# Nanobody mutants against a DUF732 domain-containing protein

The target is a DUF732 domain-containing protein from Paracoccaceae.

Target sequence: MGLASTLCLIAGGAHAQADHFANIELDPVATQAQCLSQARQALEILAASGGDDNPDISQGEWSTFGWNIPPLIADISVICPVFGGQAHPFATAHTTGDGNEPGDLIEAYAEIFNKF

Starting nanobody, numbered sequentially along the chain: EVQLVESGGGVVQPGGSLRLSCAASGFTLGLAVMYWYRQAAGIERELIASIDVDGGTDYVDSVKGRFTISRDNSENTMYLQMNSLRAEDTGLYYCAKKEYDRIGVEYYSRRPYDVWGQGTLVTVSS

Modelled complex:
């Protein structure tokens, strides 16, 4: 019956932080350059609606990434592949924290993006 | 589960005012595109007002200047303030949400559809 057995039974454990994803295909746009520009602008609009007028956005050759986008403090990635003569954007939102689901946020992003 | 419950309808005289409410649950209203529609007898449902995620509003010409859409995100509720009511404003008023269909836990369809409330009746008569 040692003290080690008692300590093992009452020891608290660290809880894994929940990760959540939401993915959506966005409406095609005419060019990859337009897709990149539109993705950035949509991130800026979404961030501003959640109170961040200076969001952290970076762009690669065919992708746009927004860091810590409110209100969920989400990372949002948009890729802009080209096929069939158009760019076909795809977006992923990632959040952490119990109950912090990104579904409403990815839908909001899609609405802003597709309205252009 | 997304639910929308309209309230605030009633009987009012021409020139009067009403305020409709749309209580939302199962989603964050401030992250959704929200609509008001109305349906008079024998007529197709008509979109009359919208409010976008960024707070931008739009109105059909027949209500512009008389109706105001707004929302209170802390109460998860949308409103329609209706002023200078006319007989032709009589009808069943619906709130609606643009919804993206989920095809997996982490995957949303690009093709949205509308989710509707049950409606609240507005009657404008002397």
């Amino acid at each position: 019956m040692g003290l080690a057995s008692t300590l093992c039974l009452i020891a608290g454990g660290a809880h894994a932080q929940a990760d959540h994803f939401a993915n959506i295909e966005l409406d095609p746009v005419a060019t990859q350059a337009q897709c990149l520009s539109q993705a950035r602008q949509a991130l800026e609009i979404l961030a501003a609606s959640g109170g961040d007028d200076n969001p952290d956005i970076s762009q690669g050759e065919w992708s746009t990434f927004g860091w810590n986008i409110p209100p969920l403090i989400a990372d949002i990635s948009v890729i802009c592949p080209v096929f069939g003569g158009q760019a076909h954007p795809f977006a992923t939102a990632h959040t952490t924290g119990d109950g912090n689901e990104p579904g409403d946020l990815i839908e909001a992003y899609a609405e802003i993006f597709n309205k252009f | 589960e997304v639910q929308l419950v309209e309230s605030g309808g009633g009987v009012v005289q021409p020139g009067g005012s009403l305020r409709l409410s749309c209580a939302a649950s199962g989603f964050t209203l401030g992250l959704a595109v929200m609509y008001w529609y109305r349906q008079a007898a024998g007529i197709e449902r008509e979109l009359i007002a919208s409010i976008d995620v960024d707070g931008g509003t739009d109105y059909v010409d027949s209500v512009k200047g008389r109706f105001t859409i707004s929302r209170d995100n802390s109460e998860n509720t949308m409103y329609l303030q209706m002023n200078s009511l006319r007989a032709e404003d009589t009808g069943l008023y619906y709130c609606a949400k643009k919804e993206y269909d989920r095809i997996g836990v982490e995957y949303y369809s690009r093709r949205p559809y509308d989710v509707w409330g049950q409606g609240t009746l507005v009657t404008v008569s002397s």

All structures and binding outcomes here are predicted rather than measured.

## CDR3 along the target's strand and helix

The thing to know about E106K/Y108T is that it greatly weakens the predicted interaction relative to the starting design. At the start, binder E106 rests against target F21, binder Y108 lies among target A22, G103, I106 and E107, and both pair their backbones with target N23. The mutant cannot be placed reliably on the target, and the charge reversal cannot be separated from the loss of the ring. The starting design remains the current lead.

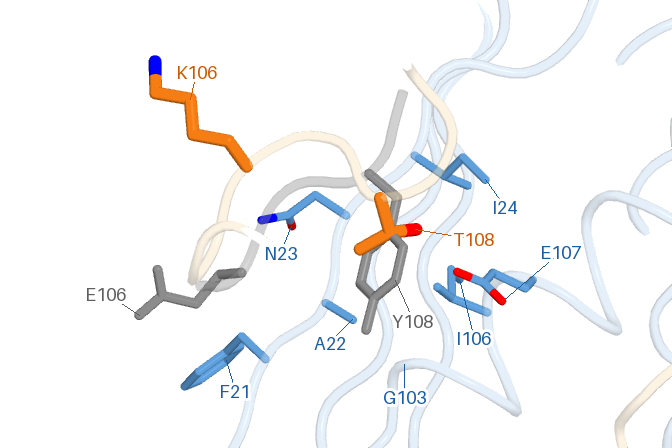
E106K/Y108T near target F21, A22, N23, I106 and E107, with old side chains gray, new ones orange and target residues blue. The close-ups each come from a single predicted structure, whose polar contacts are dashed; only those that persist from model to model count as bonds in the text.

For E99T, the consequence is that predicted binding improves. Binder E99 places a negative charge near target E107, whereas the neutral threonine only grazes it, and binder Y100 gains a backbone hydrogen bond to the same glutamate. Relief of repulsion is plausibly part of the benefit. This mutant becomes the current lead.

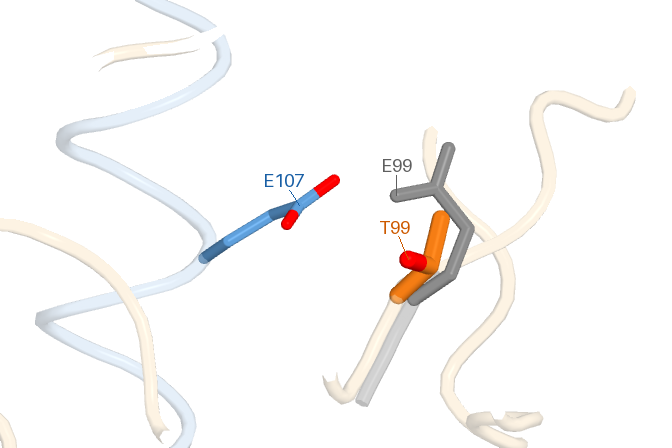
E99T beside target E107.

## CDR2 and the far end of CDR3

The computed call on D54T/R110N is better binding. In CDR2, position 54 makes only glancing contact with target I45, joined after mutation by S49, while binder V53 loses its packing on target I112. In CDR3, R110 gives up a salt bridge to target D27, and the shorter asparagine hydrogen-bonds to target D27, N114 and the E25 backbone. This polar network may help, but neither mutation is tested alone. Both pass into the current lead.

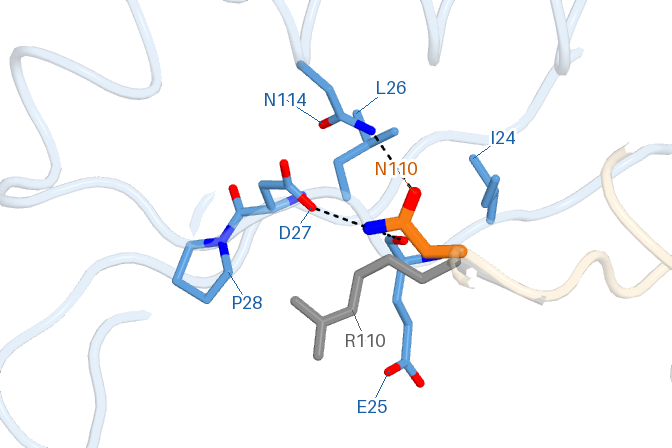
R110N among target I24, E25, D27 and N114.

All told, the S109M mutant is predicted to bind more weakly than the current lead. The small serine only brushes target I24, while methionine reaches target A22, G103, I106 and E107, the patch used by binder Y108. Binder Y100 meanwhile loses packing on target A110 and E111, and binder E106 leaves target F21. The larger side chain seems to gain its contacts at its neighbors' expense, and serine stays.

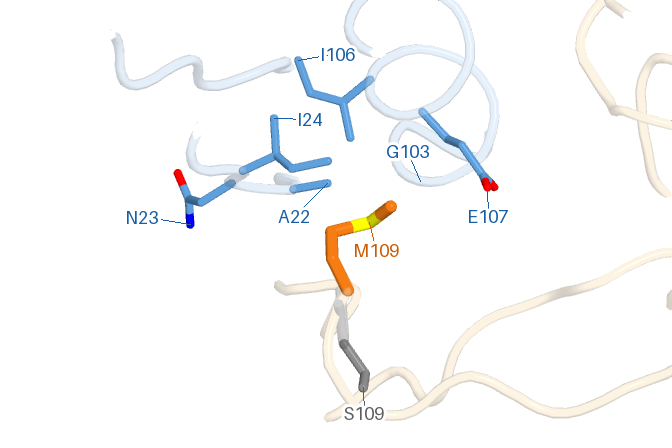
S109M near target A22, G103, I106 and E107, with the old binder overlaid on the new pose.

The point about E106D is that it weakens the modelled interaction. Aspartate keeps the charge but is one methylene shorter. It lies against target H20 and pairs its backbone with target F21 instead of N23, suggesting a less favorable alignment along the strand. A new contact between binder L31 and target L72 does not compensate, and glutamate is retained.

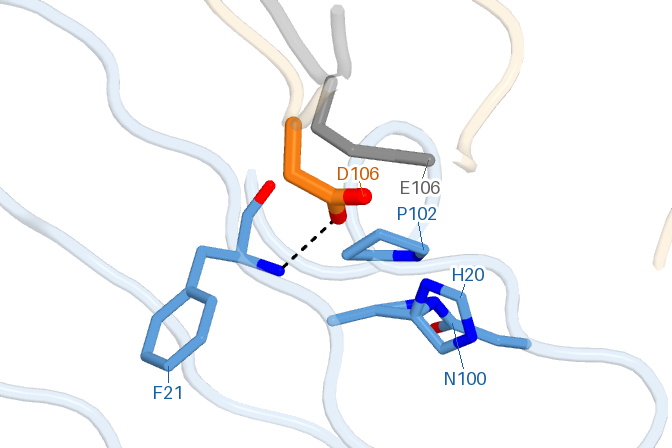
E106D near target H20 and F21, with the old binder overlaid on the new pose.

With Y107K/Y108Q, the consequence is that predicted binding worsens. Binder Y107 rests on target N23 and F90, and binder Y108 spans the strand and helix, but neither flexible polar replacement holds a lasting contact. The nanobody shifts: its E106 loses target F21 and N23, while its R102 and I103 pick up contacts. The aromatic pair probably helps seat the loop, and the current lead keeps both.

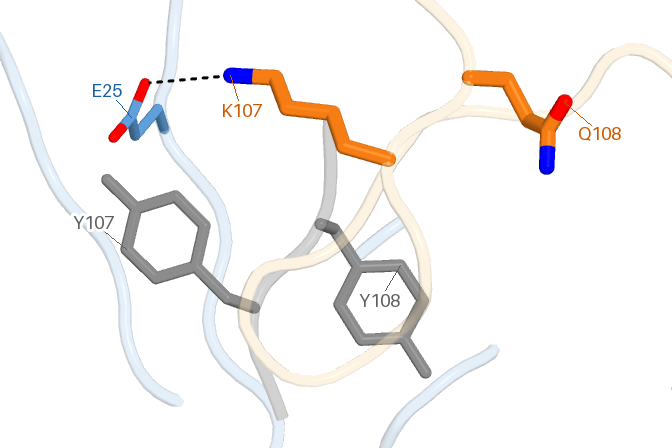
Y107K/Y108Q with target E25, the old binder overlaid on the new pose.

The computed call on Y108F/N110S is worse binding. Phenylalanine preserves the tyrosine's packing and its backbone bond to target N23. Serine loses the asparagine's hydrogen bonds, and binder Y100 loses its backbone bond to target E107. The contacts point toward position 110, although this pair cannot apportion the effect. Neither mutation is kept.

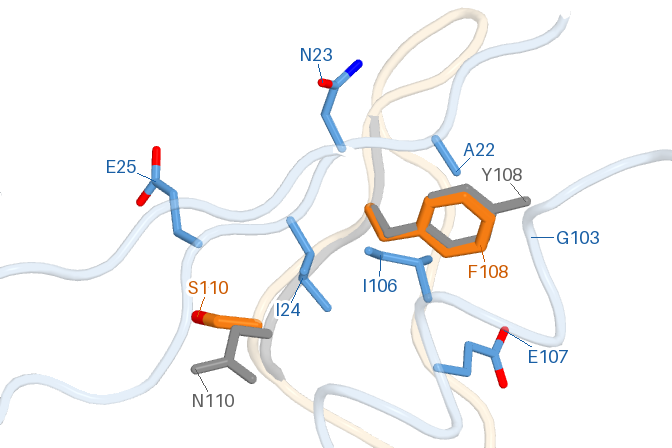
Y108F/N110S near target A22, N23, I24, E25 and I106.

Overall, N110S alone is also expected to bind more weakly than the current lead. Serine scarcely reaches target E25, the bonds to target D27 and N114 disappear, and binder Y100 comes off target A110. This mutation is thus enough to cause a loss, probably because a short hydroxyl cannot replace an amide that both donates and accepts hydrogen bonds. Asparagine stays.

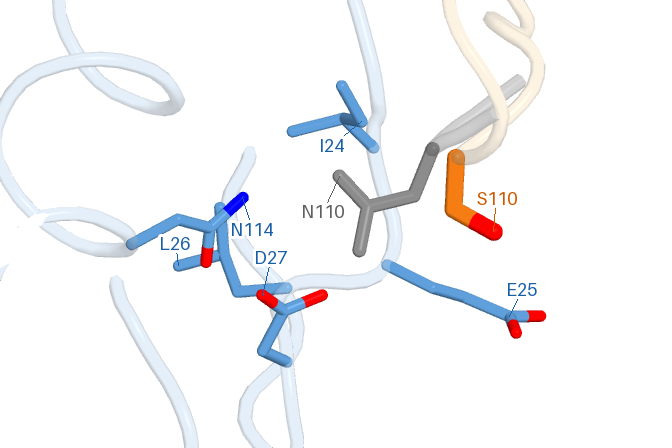
N110S among target I24, E25, D27 and N114.

## Charged partners on the target helix

The thing to note about D52T is that it weakens the predicted interaction. Binder D52, in CDR2, forms a salt bridge with target K115, whereas neutral threonine finds no stable partner. Loss of the charge pair is the likely cost, and aspartate is retained.

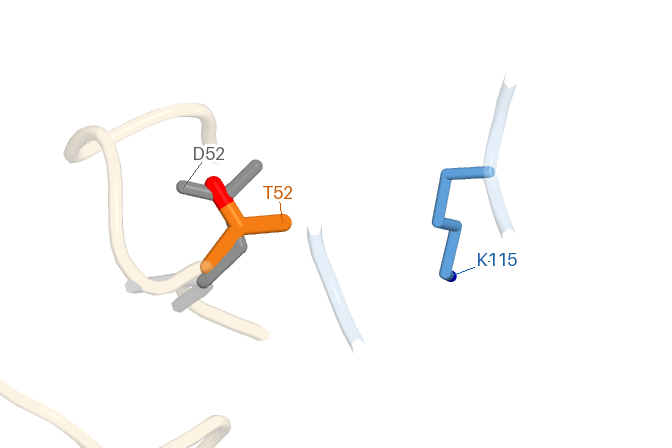
D52T beside target K115.

For K98H, the result is that modelled binding worsens sharply. Binder K98, in CDR3, lies against target E111 and forms a salt bridge with it. Histidine is shorter and mostly uncharged at neutral pH, so it probably cannot do the same, although the mutant yields no dependable structure of the complex to confirm this. The current lead is unchanged.

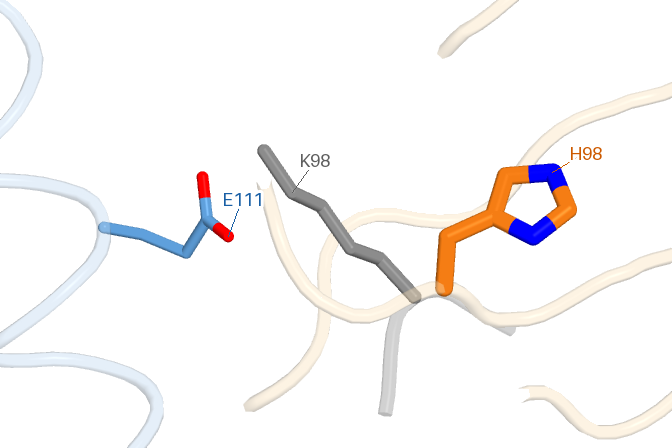
K98H beside target E111, with the mutant overlaid on the earlier design's pose.

## The middle of CDR3

The computed call on V105H is better binding. Valine has no consistent contact, while histidine hydrogen-bonds to the backbone of target F21 and pairs its own backbone with target N23. This added hold on the strand appears to outweigh the lost contact between binder Y107 and target F90. The mutant becomes the current lead.

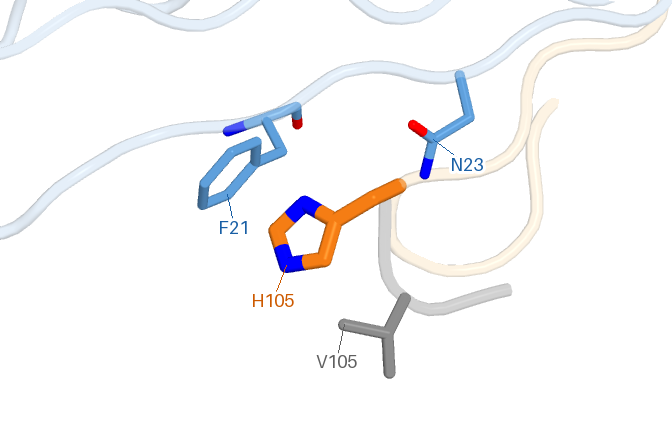
V105H beside target F21 and N23.

## The three loops facing the target helices

All told, the V33D mutant is predicted to bind more weakly. Binder V33, in CDR1, sits against target E111. Aspartate keeps that contact and gains a salt bridge to target K115, but it also brings a negative charge up to E111. The repulsion plausibly outweighs the attraction, and valine stays.

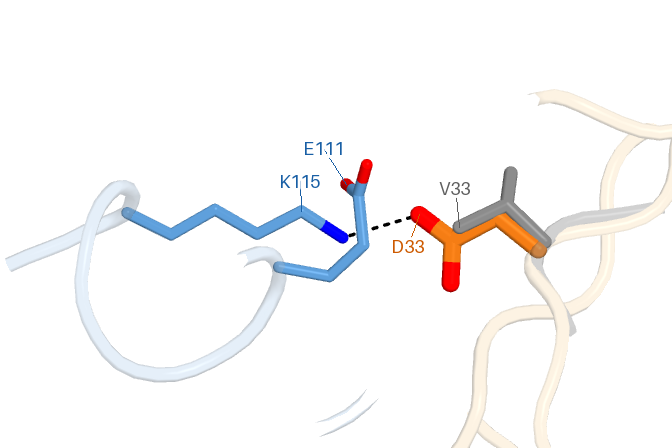
V33D near target E111 and K115.

The point about Y100K is that it greatly weakens the modelled interaction. Binder Y100 contacts target I24, E107, A110 and E111 and hydrogen-bonds to both glutamates; lysine merely skims E107. The nanobody moves, its K97 exchanging target E107 for D104 and its V33 leaving target E111. Even beside two acids, a positive charge seems a poor substitute for the broad ring. Tyrosine is retained.

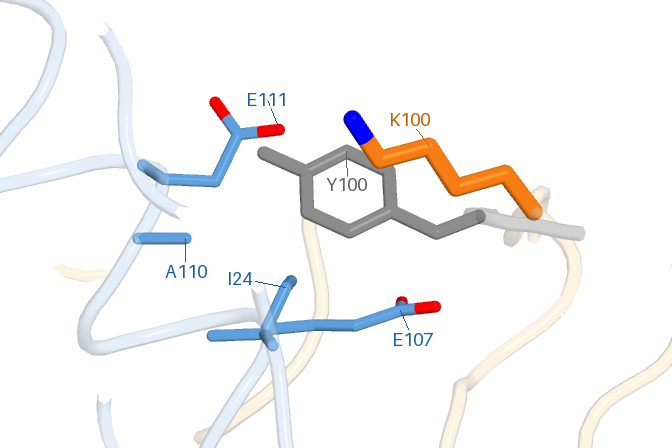
Y100K among target I24, E107, A110 and E111.

With T99A, the consequence is that predicted binding becomes much worse. Both residues only graze target E107, so the contacts do not explain the loss. Since alanine is also neutral, avoiding a negative charge is evidently not all that this position requires. Threonine stays.

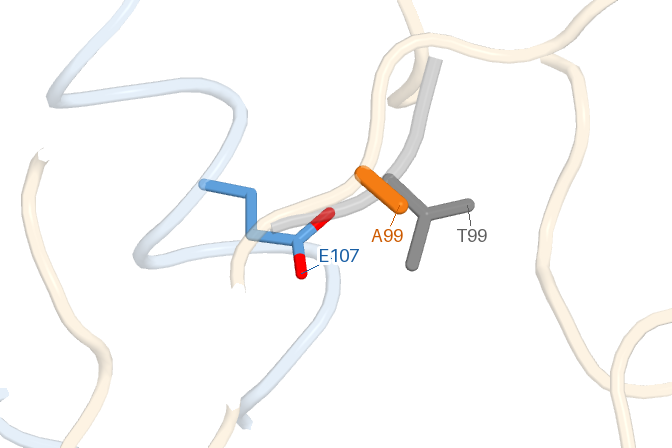
T99A beside target E107.

The computed call on K98E/H105M is far worse binding. Glutamate at position 98 loses the salt bridge to target E111, and methionine trades the histidine's strand hydrogen bonds for packing on target I24 and E107. The nanobody repositions, and its Y100 comes away from target A110 and E111. Either mutation could contribute, and neither is carried forward.

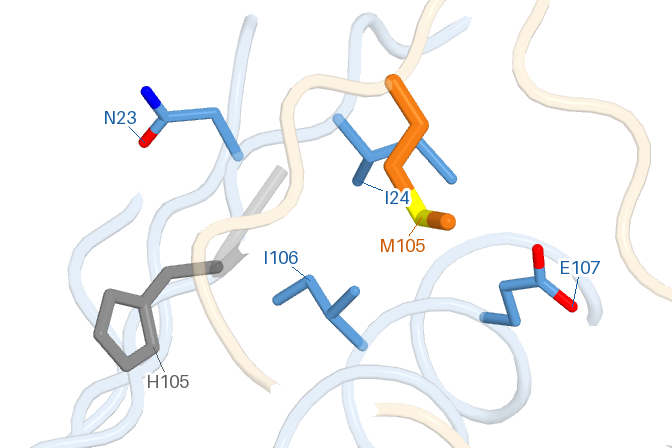
H105M near target N23, I24, I106 and E107, with the old binder overlaid on the new pose.

On balance, the V53F mutant is expected to bind far more weakly. Binder V53, in CDR2, touches target A108, whereas phenylalanine lies against target L46, S49 and I112. The ring may be too bulky for the valine's place, though the contacts alone do not account for so large a loss. The current lead stands.

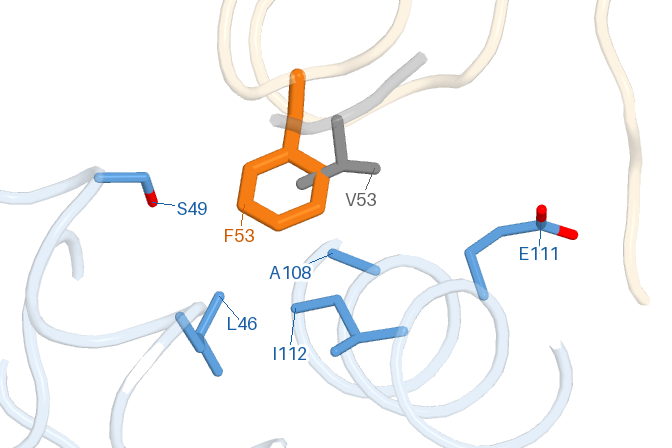
V53F among target L46, S49, A108 and I112.

## The interface as a whole

The best design carries D54T/E99T/V105H/R110N and is predicted to bind far better than the start.

Its sequence is: EVQLVESGGGVVQPGGSLRLSCAASGFTLGLAVMYWYRQAAGIERELIASIDVTGGTDYVDSVKGRFTISRDNSENTMYLQMNSLRAEDTGLYYCAKKTYDRIGHEYYSNRPYDVWGQGTLVTVSS

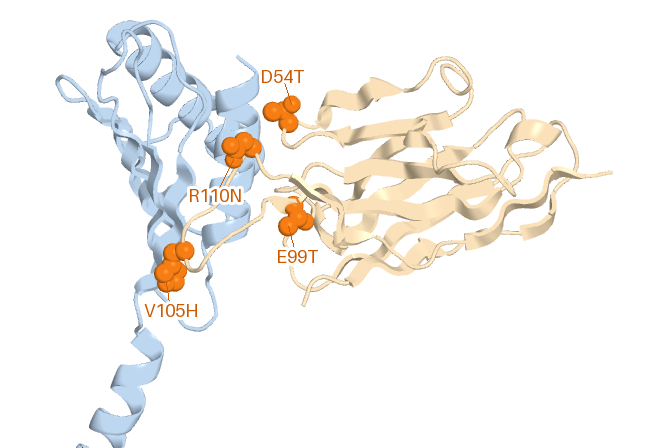
The final complex, with the target pale blue, the binder pale orange and side chains that differ from the start as orange spheres.

The final model is confident, but part of CDR3 sits differently than in earlier leads. Binder Y107 occupies the patch previously held by Y108, and binder S109 bonds to target N114. Binder D52 and N110 are not among its main contacts, so their exact roles are less certain.

Against the target helix running from G103 to K115, the predictions favor binder lysines at 97 and 98 to meet target E107 and E111, with a tyrosine at 100 lying across both. Binder T28 adds a backbone hydrogen bond, and L31, V33 and V53 supply modest hydrophobic packing. Threonine is preferred at 99 and aspartate at 52. Along the target strand, the predictions favor a binder with histidine at 105, glutamate at 106, aromatic residues at 107 and 108, a small serine at 109 and asparagine at 110.

They disfavor acidic residues close to target E107 or E111, bulky replacements at binder positions 53 and 109, and removal of the lysine at 98 or the ring at 100.